Target, a bacterial ATPase: MSDAARLVMLGSAGLAEGFSLIGAEVHADADPARVEAVLADLWASGDAALVLLEAHLARSEGEWLRRLRNEGGRIVVTELPPLAAPDNYAPVVDEVVQAVLGPEALRCQT

Starting binder: PSEEERRMETRYFLVLLRRLAAKARRMIREGRPRILIELVFGLAEKFIEAVKKEGDERALEELRGIIEDWREIREMLERR

Backbone model:
């Protein structure tokens, strides 16, 4: 097992931006196929990892996601709470970035 | 940022903190690597500090219970 643990996040661009600023490896606007690829790569790498999934991705039906959720090990998958009402992008994540890093970070999100 | 936006933001942090706590307890029970559990503690610390800075009195009262829960989780980890 590696001495380093990886923090990986997959979700909408707005949510991903916030987690990137606190040090996560992010995959913005990922779809379920990207989730499967990332999980497979983490498994192959041998690294310990905490994987944060936006809610709709956590409910996807990929084989790697199902396997890793049901097995103990060095890769832990966790569902993030839903952020948004109608449009399901991440205005709250923008506010988390603002709370942690200040208002200037929000103006530069791209 | 409006008062309403701050309340919504703080609500999200409190929900996240509770979900992370449940996950941390499960990780400890399952014997997951300590480095991952410490990563979860680090995330919790960042969000606890955010609520301390932005939360209203109700959020801070709710946070007190959450902080105690995380203390218990730390004790649980140290017993293993």
């Amino acid at each position: 097992m590696s001495d380093a643990a990886r923090l990986v996040m997959l979700g909408s661009a707005g949510l991903a931006e916030g987690f990137s600023l606190i040090g996560a490896e992010v995959h913005a606007d990922a779809d379920p196929a990207r989730v499967e690829a990332v999980l497979a790569d983490l498994w192959a790498s041998g690294d310990a990892a905490l994987v944060l999934l936006e809610a709709h991705l956590a409910r996807s039906e990929g084989e790697w996601l199902r396997r890793l959720r049901n097995e103990g090990g060095r890769i832990v998958v966790t569902e993030l709470p839903p952020l948004a009402a109608p449009d399901n992008y991440a205005p709250v994540v923008d506010e988390v970035v603002q709370a942690v890093l200040g208002p200037e970070a929000l103006r530069c999100q791209t | 940022p409006s008062e309403e936006e701050r309340r919504m933001e703080t609500r999200y942090f409190l929900v996240l903190l509770r979900r992370l706590a449940a996950k941390a307890r499960r990780m400890i029970r399952e014997g997951r690597p300590r480095i991952l559990i410490e990563l979860v503690f680090g995330l919790a610390e960042k969000f606890i500090e955010a609520v301390k800075k932005e939360g209203d009195e109700r959020a801070l009262e709710e946070l007190r219970g959450i902080i105690e829960d995380w203390r218990e989780i730390r004790e649980m980890l140290e017993r293993r």

All structures and outcomes here are computed predictions, not experimental measurements.

## Step 1: E9L+Y12F

Q: I need a binder at least as good as the parent sequence, the best design so far. Does E9L+Y12F clear that bar?

A: No, it is predicted to fall far short. In the binder's first helix, E9 makes no steady contact, while Y12 rests against target P81, P82 and L83 and hydrogen-bonds to the P81 backbone. The variant cannot be placed reliably on the target. Losing the tyrosine hydroxyl may be responsible, but the two replacements are not tested separately.

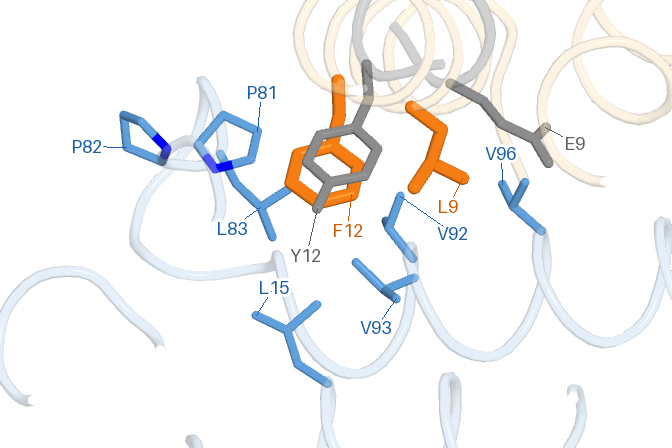
E9L+Y12F near target L15, P81, P82 and L83, with old side chains gray, new ones orange and target residues blue. Each close-up shows one of several predicted models, with close polar atoms joined by dashes; only those that persist from model to model count as bonds in the text.

## Step 2: E9Y

Q: Is E9Y a gain or a loss for binding, in your view?

A: Seemingly neither; the prediction is a wash, so the parent sequence stays. Binder Y9 hydrogen-bonds to the backbone of target G14 and meets target G18 and L83. The binder shifts: its M8 reaches target L83 and its R19 bonds to the target Y89 backbone, while its V15 leaves target P81. The added contacts bring no clear benefit.

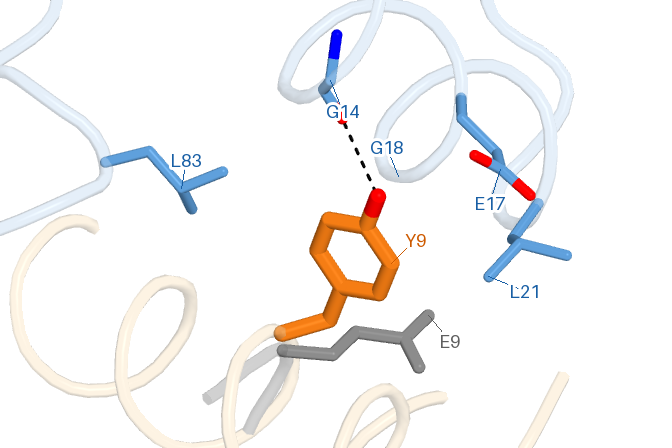
E9Y with target G14, E17, G18, L21 and L83.

## Step 3: E9W+K23T

Q: Could E9W+K23T weaken the interaction with the target?

A: Unlikely; predicted binding stays similar. In the binder's first helix, W9 gains contact with target L83. Binder K23 lies against target T78 and bonds to the target V77 backbone, whereas the shorter threonine hydrogen-bonds to T78. Binder L39 also loses target L50. Gains and losses may cancel, and neither replacement is kept.

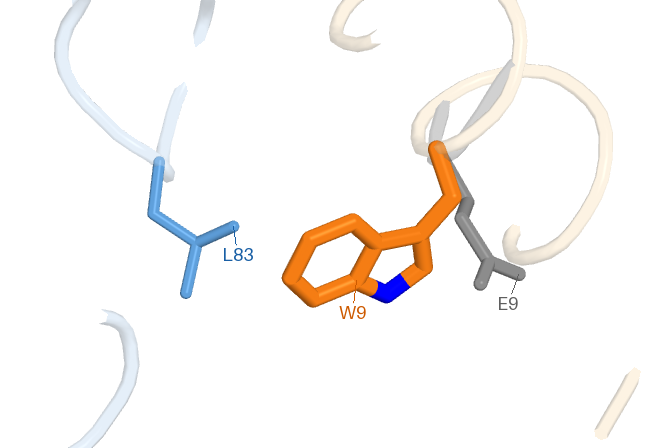
E9W beside target L83.

## Step 4: L39F

Q: Does L39F at least match the parent sequence?

A: No, it is predicted to be far worse. In the binder's second helix, L39 fits against target A5, L7 and L50. Phenylalanine leaves no dependable model of the complex, which suggests that this nonpolar patch cannot accommodate a larger, rigid ring.

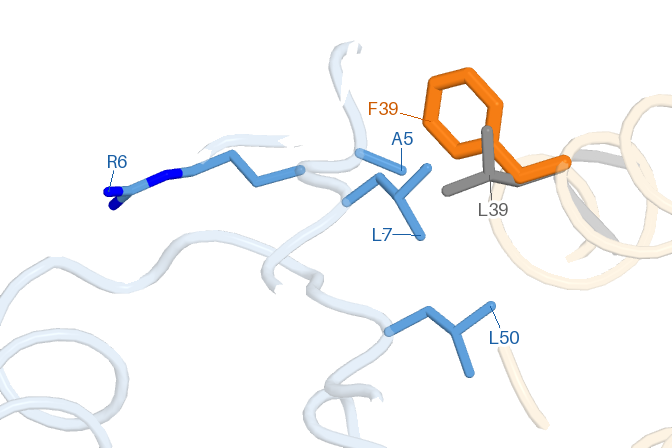
L39F with target A5, R6, L7 and L50.

## Step 5: L16R+F47Y

Q: Would you call L16R+F47Y a gain or a loss?

A: A large predicted loss. Binder L16, in the first helix, only grazes target L80 and P81, while binder F47, in the second, contacts target F19 and I22. The variant's placement is uncertain. Both replacements bring polar groups toward nonpolar surface, where shedding water is costly, so either could be responsible.

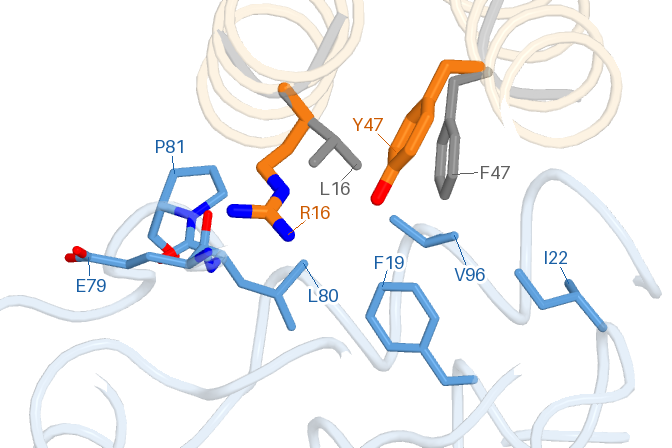
L16R+F47Y near target F19, I22, L80 and P81.

## Step 6: E9Y+R32E

Q: Might E9Y+R32E weaken the interaction?

A: Probably not; computed binding is about the same. Binder Y9 again reaches target G14, G18 and L83, and as the binder shifts, its M8 gains target L83 and its V15 loses target P81. In the binder's loop, R32 touches target G72 and bonds to the backbones of target G73 and I75, all of which glutamate gives up. Since E9Y alone fares similarly, those loop contacts appear dispensable here. The parent sequence stays.

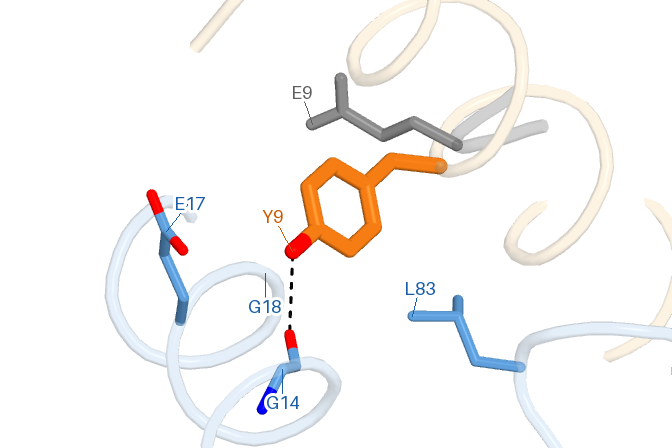
E9Y with target G14, E17, G18 and L83.

## Step 7: V15F

Q: With the parent sequence as the bar, does V15F clear it?

A: No, the prediction puts it far below. Binder V15, in the first helix, sits against target P81, and with phenylalanine no convincing bound arrangement emerges. The ring may be too bulky where the helix approaches this proline.

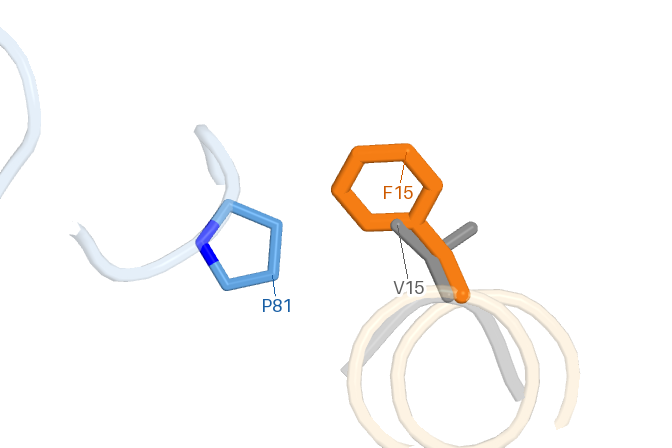
V15F beside target P81.

## Step 8: P1M+E9Y

Q: Does P1M+E9Y help or hurt binding?

A: Seemingly neither, by prediction, and the pair is not kept. At the binder's tip, neither P1 nor M1 holds a steady contact. Binder Y9 touches target L83, this time without the bond to target G14. Once more, binder M8 gains target L83 while binder V15 loses target P81, perhaps an even trade.

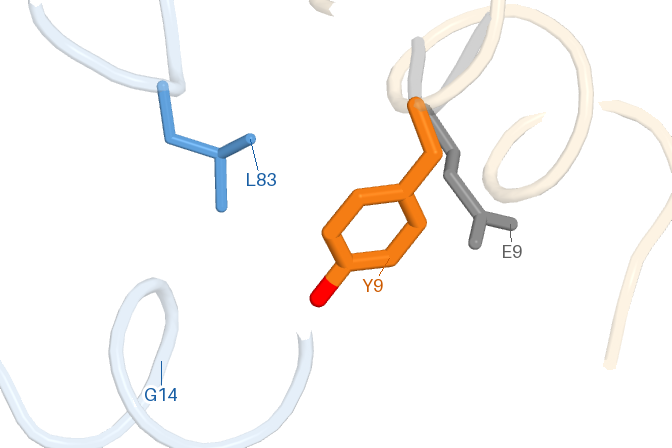
E9Y with target G14 and L83.

## Step 9: Y12L+R32M

Q: Could Y12L+R32M loosen the binder's hold?

A: Yes, it is predicted to weaken it greatly, leaving no trustworthy placement. Leucine cannot reproduce the hydrogen bond from binder Y12 to target P81, nor can methionine offer the polar group that binder R32 presents near target G73 and I75. Losing R32 is tolerated in step 6, so suspicion falls on Y12L, though it is not isolated.

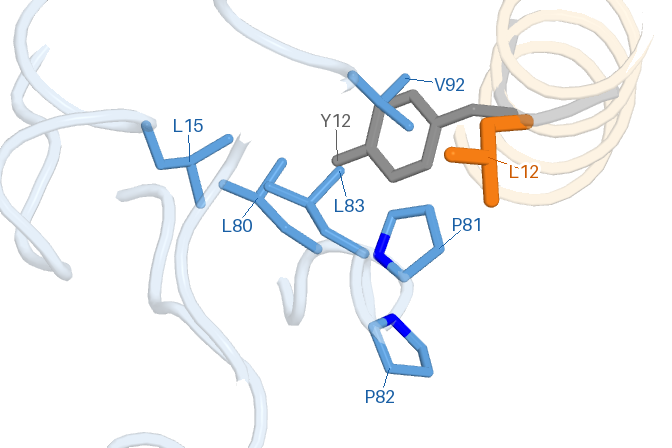
Y12L near target L15, L80, P81, P82 and L83.

## Step 10: F47M

Q: I need to equal or beat the parent sequence. Does F47M manage that?

A: Yes, it is predicted to match it, though it is not carried forward. Binder F47 contacts target F19 and I22, whereas methionine only brushes I22. An aromatic ring therefore seems unnecessary at this second-helix position.

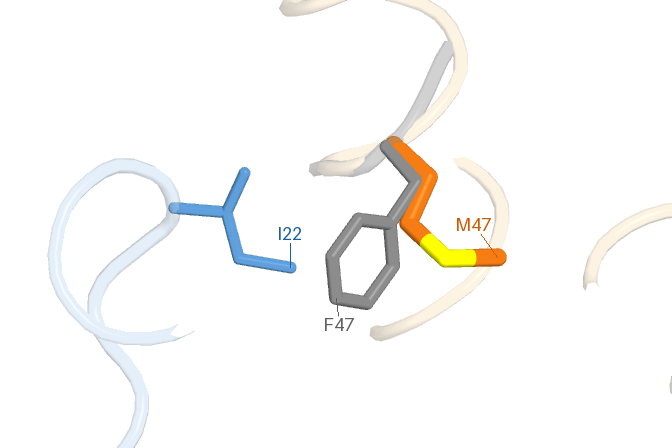
F47M beside target I22.

## Step 11: P33A+L36K

Q: Is P33A+L36K a gain or a loss?

A: Seemingly a large loss in predicted binding. In the binder's loop, P33 lightly touches target G73, and just beyond it binder L36 lies against target A48, A49 and R74. The variant cannot be positioned with confidence. Lysine may be repelled by target R74, or removing proline may loosen the turn between the helices.

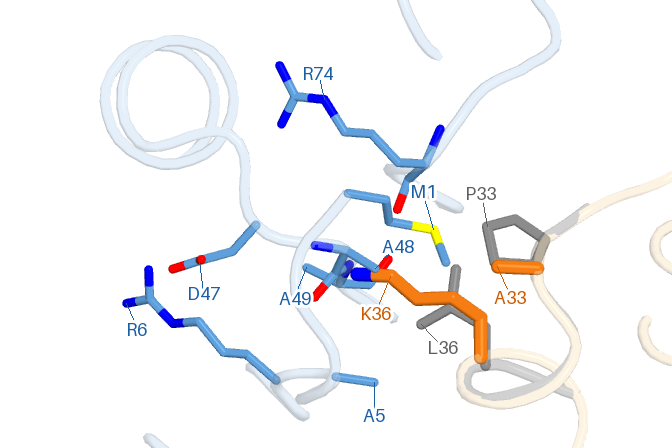
P33A+L36K near target A5, D47, A48, A49 and R74.

## Step 12: F47L+A50F

Q: Could F47L+A50F weaken the interaction with the target?

A: Unlikely; it is predicted to strengthen it, and this variant becomes the parent sequence. In the binder's second helix, L47 keeps target I22 but gives up target F19, which binder F13 now contacts. Binder F50 also reaches target I22, where alanine has no steady partner. Moving the ring about one helical turn may cover this hydrophobic patch better, though neither replacement can take the credit alone.

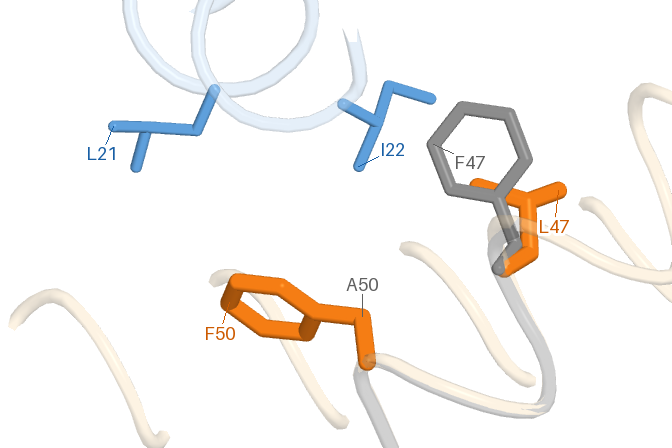
F47L+A50F with target L21 and I22.

## Step 13: E9Y

Q: Is E9Y, made on this new parent sequence, at least as good as its parent?

A: Yes, it is predicted to surpass it by far, and it is carried forward. Binder E9 only skims target G18 and L21. Tyrosine lies against target E17, G18, L21 and L83 and hydrogen-bonds to the target G14 backbone. Glycines leave room for a flat ring to approach the target helix. Binder P1 also gains target L21, although binder E5 comes near the like-charged target E17. The same replacement is neutral in step 2, so its benefit appears to depend on F47L+A50F, which may seat the first helix more suitably.

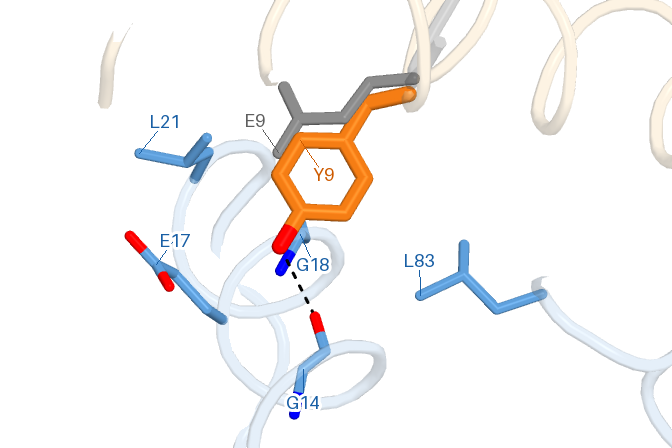
E9Y among target G14, E17, G18, L21 and L83.

## Step 14: R7E

Q: In your view, does binding gain or lose from R7E?

A: The computed result is a wash, and the parent sequence stays. Neither arginine nor glutamate at this first-helix position steadily touches the target, which probably explains why reversing the charge matters so little.

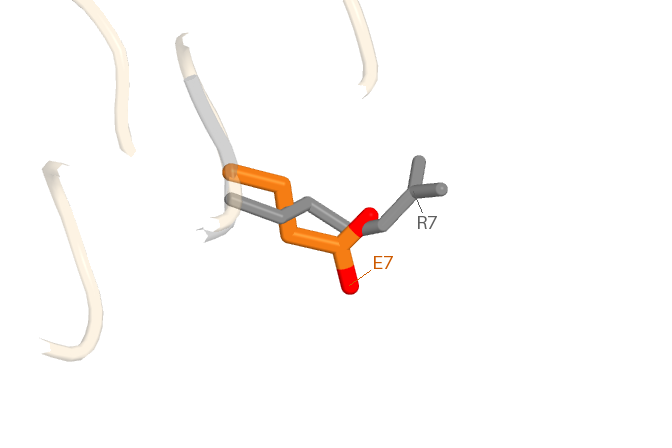
R7E, with no target residue close enough to be drawn.

## Step 15: K46I

Q: Might K46I weaken binding?

A: Unlikely; it is expected to stay similar, and the replacement is not kept. In the binder's second helix, K46 spans target L7 and I22, while isoleucine reaches only I22. Binder K23 gains a bond to the target V77 backbone, but binder F13 loses target G18 and binder L47 loses target I22. The contacts do not clearly explain why these losses cost so little.

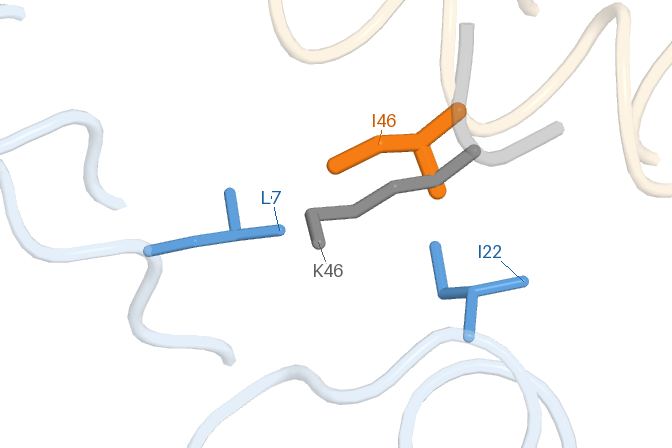
K46I with target L7 and I22.

## Step 16: L36S+V40I

Q: Does L36S+V40I clear the bar set by the parent sequence?

A: Yes, it is predicted to surpass it, and both replacements are kept. In the binder's second helix, S36 trades leucine's contacts with target R74 and V76 for a hydrogen bond to the target G73 backbone. Binder I40 settles against target L50, which the smaller valine hardly reaches. The binder shifts, and its K23 and R26 form salt bridges with target E71, although its E30 also nears that negative charge. Binder M27 loses target V76, and binder L39 loses target L50. The gain may come from this whole rearrangement, and neither replacement is tested alone.

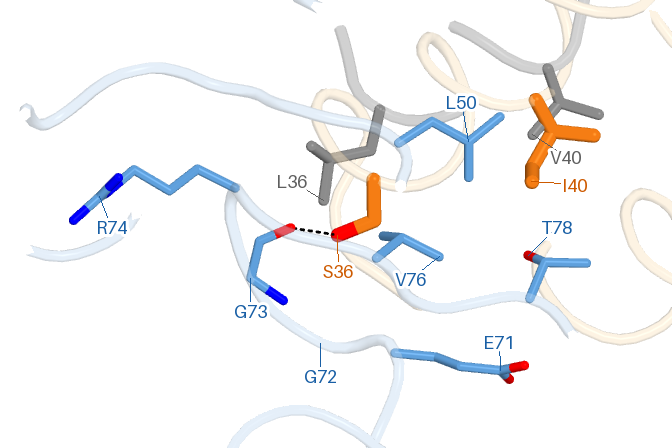
L36S+V40I with target L50, E71, G73, R74 and V76.

## What this target wants

The best design overall carries E9Y+L36S+V40I+F47L+A50F and is predicted to bind far better than the start: PSEEERRMYTRYFLVLLRRLAAKARRMIREGRPRISIELIFGLAEKLIEFVKKEGDERALEELRGIIEDWREIREMLERR

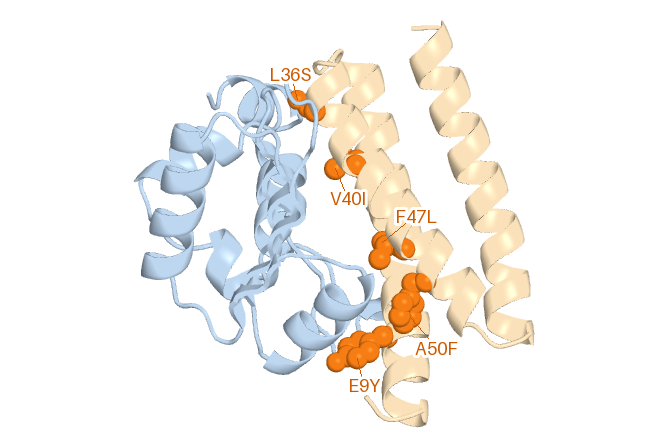
The whole final complex, with the target pale blue, the binder pale orange and side chains that differ from the start as orange spheres.

On the binder's first helix, the predictions favor tyrosines at 9 and 12, each combining ring packing with a hydrogen bond to the target backbone, at G14 and P81 respectively. Y9 pays off only once binder L47 and F50 are present, with binder F13 and F50 covering the hydrophobic patch around target F19, L21 and I22. Compact V15 and nonpolar L16 suit the neighboring surface, and the binder's positive K23 and R26 complement target E71.

On the second helix, the predictions favor aliphatic side chains at binder 39, 40 and 43 against the target surface around L7, L50, L52 and V76, with a small hydrogen-bonding serine at 36 accompanying I40. Binder positions 7, 32 and 46 appear tolerant of the replacements tried.

The predictions argue against phenylalanine at binder 15 or 39. With less certainty, because the evidence comes from paired replacements, they also argue against giving up binder Y12 or placing a positive charge at binder 16 or 36.